# Substitutions in a nanobody designed against a Halobacillus lipoprotein

The target was the small peptidoglycan-associated lipoprotein from Halobacillus, or possibly one domain of it.

Target sequence: MKKTYFWYVLVLLFILTGCTSGQQSLPLPERDGDFHFQAFVEEVPKEGEADPEYERMYDLVAKMQANEAIDLTQVDVQVKKEAPIQAHGEEIVRFPTYLVLDREGIVLKTTKLDEIEEFIDHAGTKD

Starting nanobody, numbered sequentially rather than by an antibody scheme: EVQLVESGGGLVKPGGSLRLSCAASGFKFGLYSMAWFRQAPGKEREFVSAILMNGNTEYADSVKGRFTISRDNAKNSLYLQMNSLRAEDTAVYYCAAFITNNAEGIRTGHGVWGQGTLVTVSS

The predicted pose of the binder on its target:
Amino acid sequence: MKKTYFWYVLVLLFILTGCTSGQQSLPLPERDGDFHFQAFVEEVPKEGEADPEYERMYDLVAKMQANEAIDLTQVDVQVKKEAPIQAHGEEIVRFPTYLVLDREGIVLKTTKLDEIEEFIDHAGTKD
Amino acid sequence: EVQLVESGGGLVKPGGSLRLSCAASGFKFGLYSMAWFRQAPGKEREFVSAILMNGNTEYADSVKGRFTISRDNAKNSLYLQMNSLRAEDTAVYYCAAFITNNAEGIRTGHGVWGQGTLVTVSS
């Protein structure tokens, strides 16, 4: 009985630690009012290759960080891998996928940069 | 507006030193991986050094041991200390910012770029 409880405790501790090792997205912001942005893309465009979606993403990140209502504190672009991508309890199965994260979780998950731009445009309109 | 402005270029004799600076404005500097590239006359732009968001550094083999990249997130500045300069280091040096920690993504040139500063190493 006592040895059995020891093994259960060890397994539980490893399971909790293992969950964090499987994460492939940015952590959530630690402070209220902070945001993270992450993109999951099939590939980064090669040198000299035109990719208007990828270029617009950079423009929208710049627009997002310029908006005073959005305190953007981390950004990242992750390329699709053979292993499934997990992000805060959701599996990322379509590419591109864009996440906006706050301290409480996913604020926006979308495949459309138009929805990211709409989020940016409405973040400063609280009246 | 996002801007990167390089400075510190000039004429220096072989064996000399220069320190390049890159001032960033219009974005949160700590969000980005930063890199230096250079382009000699008639040649393609080539990677020199990068400092990633996590502080890890990378160098081209041709500059290892002679150049040191650093960043000061409080001053929104990127630096390149260039020692033991050689004639083949003559180039326009560019500062660049990237939202990826993937070295391949940095090499593609899909980021924010400065206008460059000229370094001439000549007797």

Every structure and binding outcome described here was computed, not measured.

Trial 1. The starting design, as the first parent, received I99L and N101S in CDR3. I99 had packed against target M57, Y58, V75 and V77, with backbone hydrogen bonds to Y58 and V77, while N101 had only grazed target D76. The pair was predicted to boost binding and became the parent. L99 kept the bond to target Y58 and packed against Y58, V61 and V75, S101 still grazed D76, and binder H110 lost its backbone bond to Y58. Leucine may have fitted better between the target's helix and strand, although neither substitution was tested alone.

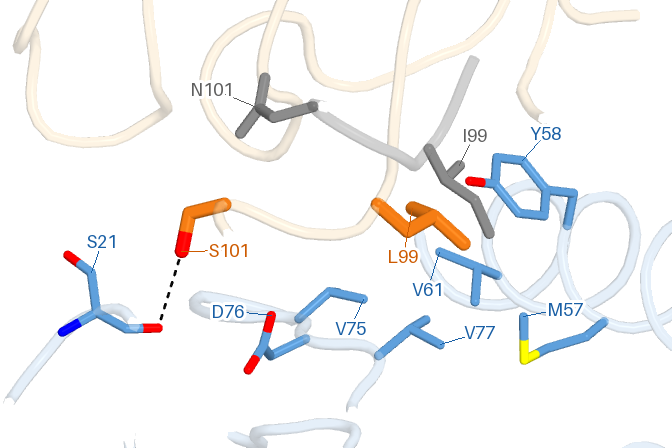
I99L and N101S near target Y58, V61, V75 and D76, with old side chains gray, new ones orange and target residues blue. Each close-up shows one of several predicted models, with close polar atoms joined by dashes; the text counts only contacts that most of the models share.

Trial 2. F27T and L31Y altered CDR1, where F27 had brushed target Q65 and L31 had rested against Q65 and the stretch from L72 to V75. Affinity was expected to be greatly reduced, and the parent was kept. The variant could not be placed reliably on the target. Tyrosine may have been too bulky for leucine's site, or the loop may have needed the support of F27.

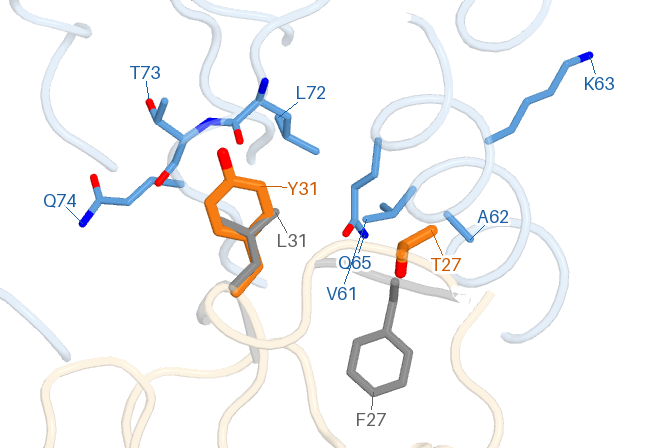
L31Y and F27T overlaid on the parent's pose, near target Q65, L72, T73 and Q74.

Trial 3. In CDR3, L99I restored isoleucine beside target Y58, V61 and V75, while H110R replaced a histidine lying against target P45 and Y54. Together they were predicted to diminish binding sharply and were dropped. No dependable pose emerged. Because the starting design had accommodated isoleucine, suspicion fell mainly on the long, charged arginine.

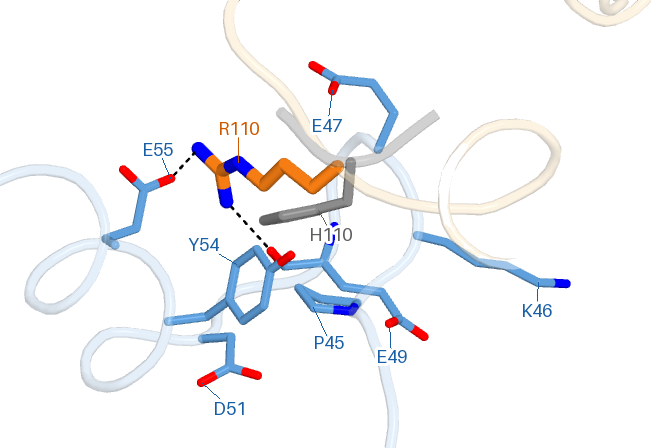
H110R with target P45, K46, E47, Y54 and E55.

Trial 4. F98Q and T100D flanked binder L99. F98 had made marginal contact with target Y58, whereas T100 had packed against target V77 and hydrogen-bonded to its backbone. A large reduction in affinity was expected, so the parent stayed. The model was too uncertain to show new contacts. Either losing an aromatic ring or placing a charge beside a valine could have been responsible.

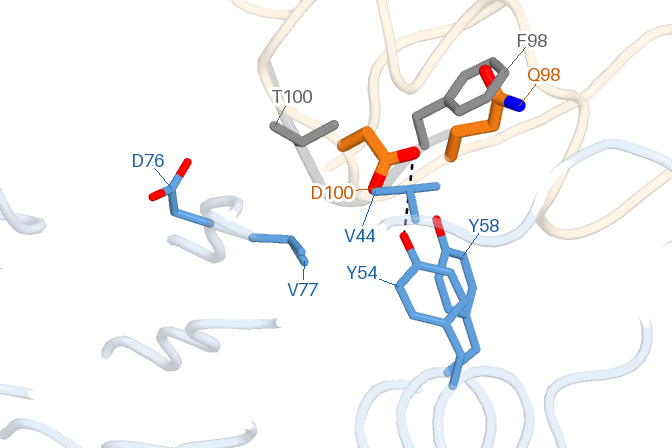
T100D and F98Q near target V44, Y58, D76 and V77.

Trial 5. N54I put a hydrophobic side chain in CDR2, where asparagine had just reached target S21. Predicted binding was essentially unchanged, and the substitution was not carried forward. I54 made no consistent target contact, which suggested a peripheral position. Binder H110 gained a hydrogen bond to the backbone of target K46, without evident benefit.

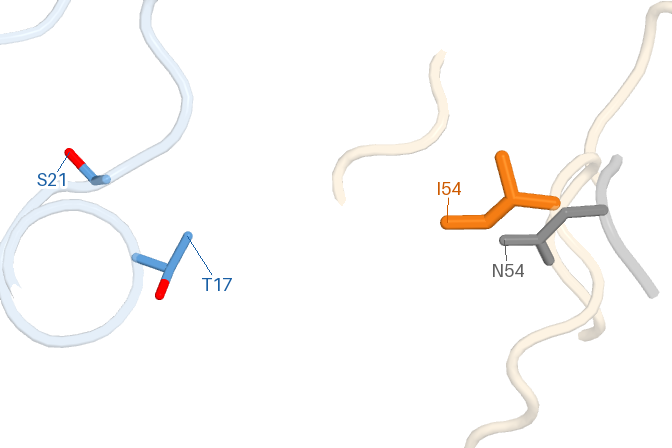
N54I with target T17 and S21.

Trial 6. T100D was tried alone, replacing the threonine that had both packed against and bonded to target V77. It was expected to reduce affinity and was set aside. No trustworthy pose resulted, but chemistry offered a likely reason: charged aspartate lacks both threonine's hydrogen-bond donor and its methyl group. The loss was smaller than in trial 4, implying that F98Q had added harm there.

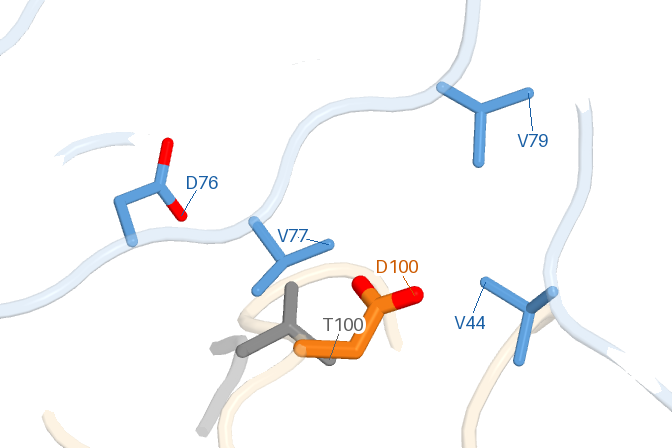
T100D among target V44, D76, V77 and V79.

Trial 7. F27W enlarged the CDR1 ring that had lightly touched target Q65. The variant was expected to leave affinity about the same, and the parent was retained. W27 touched Q65 just as lightly, while binder K28 stopped packing against that residue. The larger ring seemed to be tolerated without finding any useful new surface.

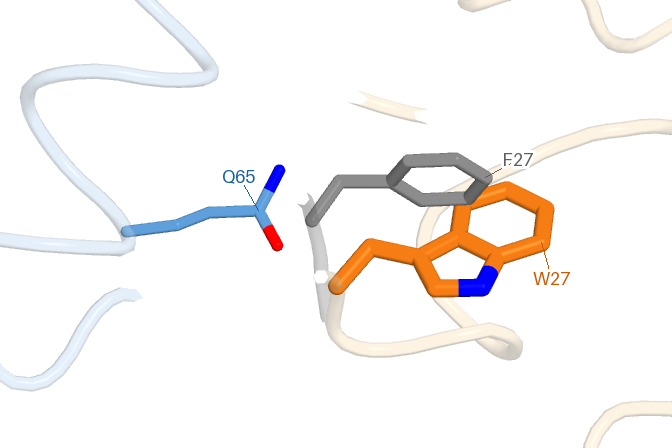
F27W beside target Q65.

Trial 8. L99W introduced tryptophan where leucine had nestled against target Y58, V61 and V75. This was predicted to diminish binding severely, and leucine stayed. The complex could not be modelled with confidence. The space between helix and strand probably had room for leucine or isoleucine but not for a rigid double ring.

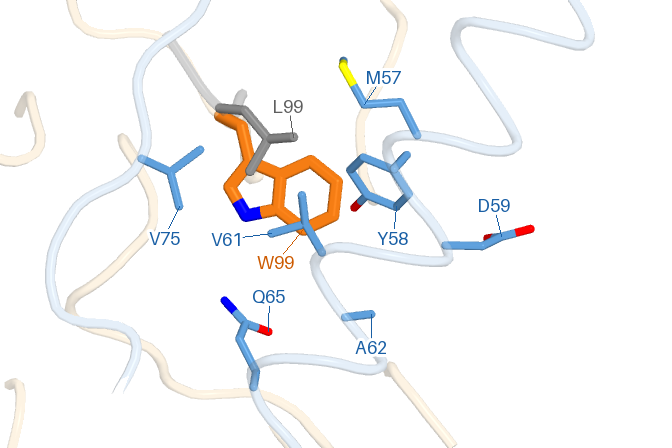
L99W among target M57, Y58, V61, Q65 and V75.

Trial 9. T108G removed a CDR3 side chain at a position that had only skimmed target V44 and E47. The substitution was expected to enhance affinity greatly, and the variant became the parent. G108 formed a backbone-to-backbone hydrogen bond with target E47, and binder H110 regained its backbone bond to target Y58, although binder K28 lost its packing against target Q65. Threonine may have favored a loop shape that held these backbone groups away from their partners.

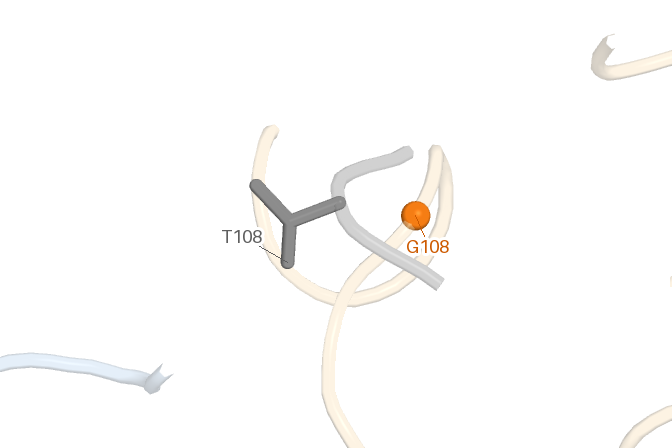
T108G, with the earlier binder overlaid on the variant's pose and no target residue near enough to draw.

Trial 10. F27S in CDR1 was paired with H110V in CDR3. F27 had scarcely met target Q65, but H110 had packed against target Y54, E55 and Y58 and made backbone hydrogen bonds to P45 and Y58. Binding was predicted to be greatly diminished, and neither substitution was kept. With no reliable pose, the cause remained open. Valine may have covered the helix less well than histidine, or serine may have left CDR1 poorly supported.

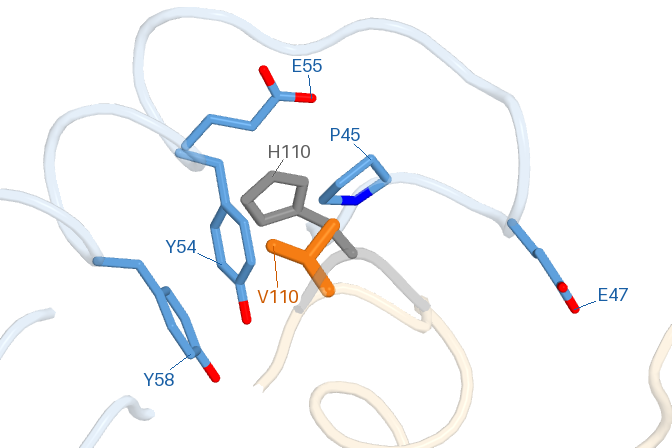
H110V with target P45, Y54, E55 and Y58.

Trial 11. Y32F removed the hydroxyl from a CDR1 tyrosine that had hydrogen-bonded to target Q65, and L99V shortened the side chain facing target Y58, V61 and V75. The combination was expected to reduce affinity steeply, leaving the parent in place. Its position on the target was uncertain. Phenylalanine could not supply the side-chain bond, and valine may have left a gap, but their effects could not be separated.

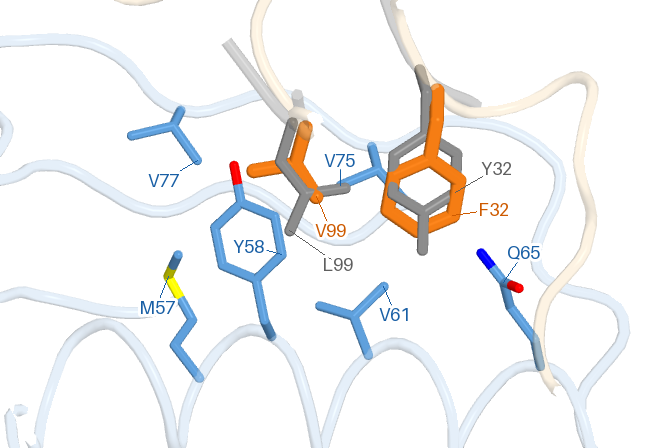
L99V and Y32F near target Y58, V61, Q65 and V75.

Trial 12. K28D and L31V both lay in CDR1. K28 had formed a salt bridge with target D71 and hydrogen bonds with L72 and Q65, while L31 had covered target Q65 and L72 through V75. These substitutions were predicted to diminish binding and were not adopted. D28 retained only its backbone bond to Q65, and V31 reached only T73 and V75. Binder Y32 traded its Q65 bond for packing against target Y58, and binder H110 gained a bond to the backbone of target K46. Reversing the charge near D71 and shrinking the hydrophobic contact were both plausible causes.

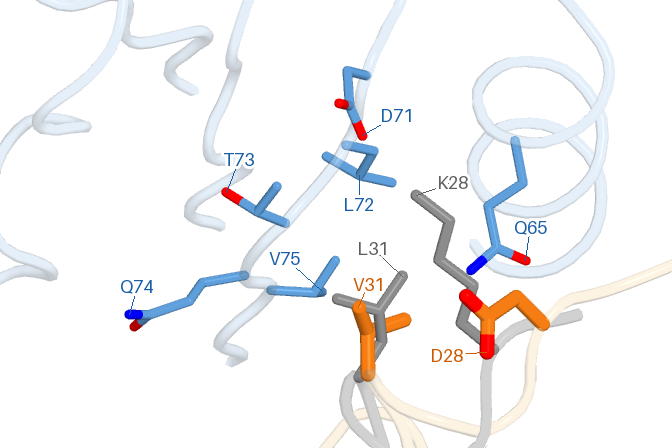
L31V and K28D with target Q65, D71, L72, T73 and V75.

Trial 13. F98L and G108S changed CDR3, where F98 had glanced off target Y58 and G108 had bonded to the backbone of target E47. Reduced affinity was expected, so the parent stood. L98 remained a marginal contact, S108 merely brushed target P45 and E47 without the bond, and binder L31 lost its packing against target V75. Serine thus resembled the earlier threonine, hinting that short hydroxyl side chains disfavored the bonded loop shape, though F98L may also have contributed.

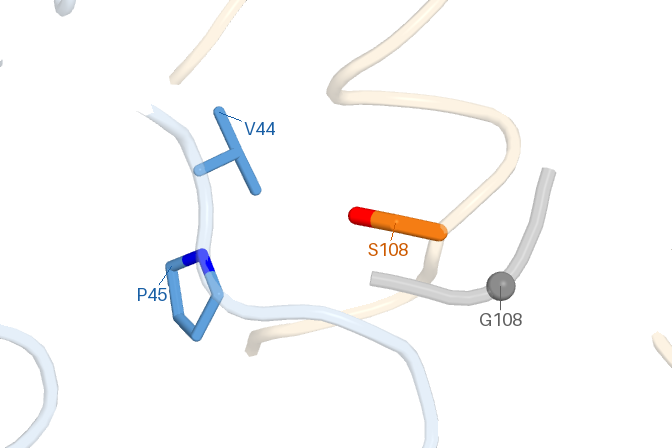
G108S near target V44 and P45.

Trial 14. L31W replaced the CDR1 leucine that had lain across target Q65 and L72 through V75. On its own it was predicted to diminish binding heavily, and it was discarded. No credible pose was found. As with tyrosine in trial 2, a large aromatic ring probably fitted this surface poorly.

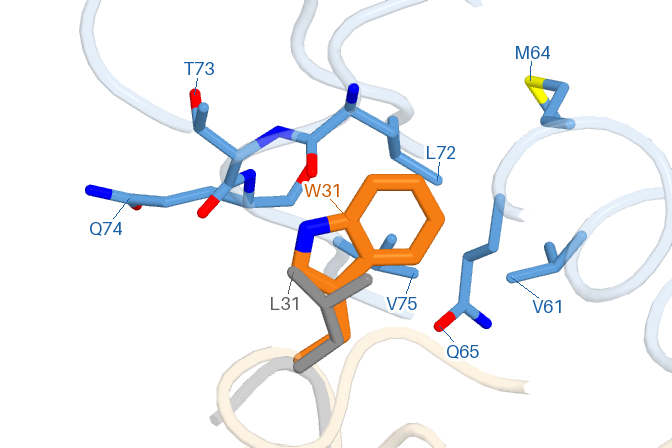
L31W overlaid on the parent's pose, near target V61, M64, Q65, L72 and V75.

Trial 15. K28R exchanged the CDR1 lysine paired with target D71 for another cation, and G109I added a branched side chain where CDR3 had passed lightly along target V44 through E47. The expected result was a major reduction in affinity, and the parent was unchanged. New contacts could not be assigned reliably. Isoleucine may have crowded or distorted the loop, although arginine could also have missed lysine's bonding geometry.

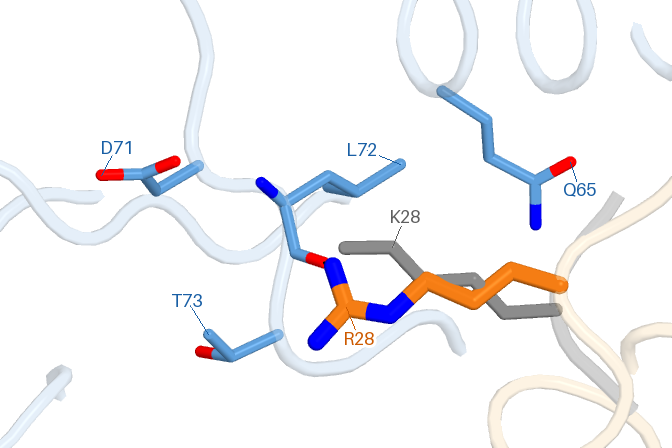
K28R with target Q65, D71, L72 and T73.

Trial 16. M53Q in CDR2 accompanied G108F in CDR3. M53 had made faint contact with target V75, and G108 had held the backbone bond to target E47. The pair was expected to enhance affinity and became the parent. Q53 hydrogen-bonded to the backbone of V75, and F108 preserved the E47 bond, showing that it did not require glycine. Binder T100 gained packing against target V44, and binder S101 gained backbone and side-chain bonds to target D76. Closer engagement of the target strand may have explained the gain, but neither substitution could be credited alone.

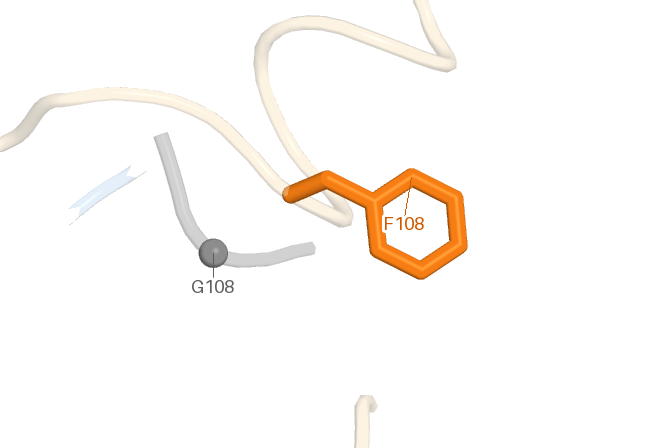
G108F, with no target residue near enough to draw.

Trial 17. L31F and T100N altered the CDR1 leucine lying against target Q65 and L72 through V75, and the CDR3 threonine touching target V44 and V77. They were predicted to diminish binding drastically and were rejected. F31 touched the same residues as leucine, while N100 kept the V77 contacts but not V44. Binder L99 gained packing against V77, yet binder K28 lost its salt bridge to target D71, Y32 its bond to target Q65, and N102 its packing against target V79. The bulkier ring may have displaced its CDR1 neighbors, though T100N could have shared the blame.

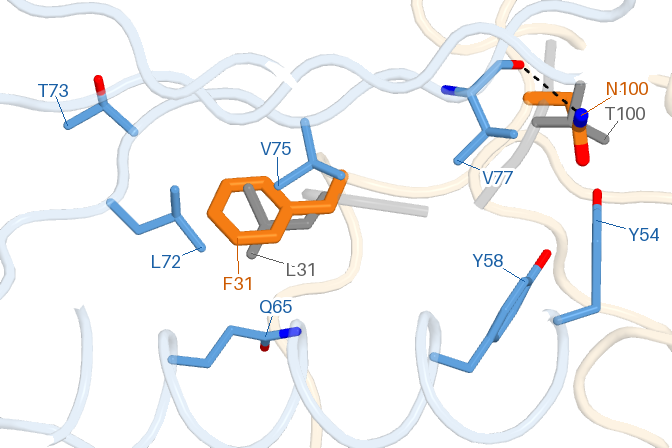
L31F and T100N near target Q65, L72, T73, V75 and V77.

The best design overall came from trial 16. It differed from the start by M53Q, I99L, N101S and T108F, which together were expected to enhance affinity greatly, and its interface was modelled with confidence.

Final sequence: EVQLVESGGGLVKPGGSLRLSCAASGFKFGLYSMAWFRQAPGKEREFVSAILQNGNTEYADSVKGRFTISRDNAKNSLYLQMNSLRAEDTAVYYCAAFLTSNAEGIRFGHGVWGQGTLVTVSS

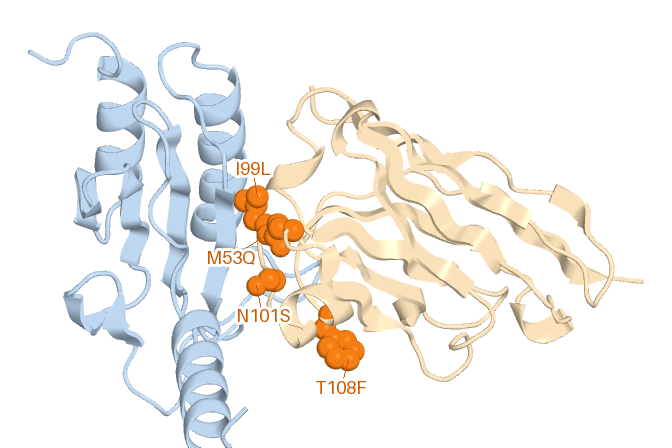
The whole final complex, with the target pale blue, the binder pale orange and side chains that differ from the start as orange spheres.

The predictions favored medium-sized aliphatic side chains at the heart of the interface: binder L99 against target Y58, V61 and V75, and binder L31 against target Q65 and L72 through V75. Around these they favored a lysine at 28 for target D71, a tyrosine at 32 for target Q65, and neutral hydrogen-bonding residues along the target strand. There, binder Q53 met V75, T100 met V77 and S101 met D76 and Q78, while N102 packed against V79.

Farther along CDR3, backbone placement appeared especially important. Glycine or phenylalanine at 108 allowed the bond to target E47, which binder G111 and framework W113 also engaged, and histidine at 110 linked target P45 to the helix bearing Y54 and Y58. The predictions argued most directly against tryptophan at 31 or 99, aspartate at 100 and threonine at 108. Less certainly, because the evidence came from paired substitutions, they discouraged other aromatics at 31, valine at 31 or 99, asparagine at 100, serine at 108, loss of the rings at 27 and 98, and replacement of binder K28, Y32, G109 or H110.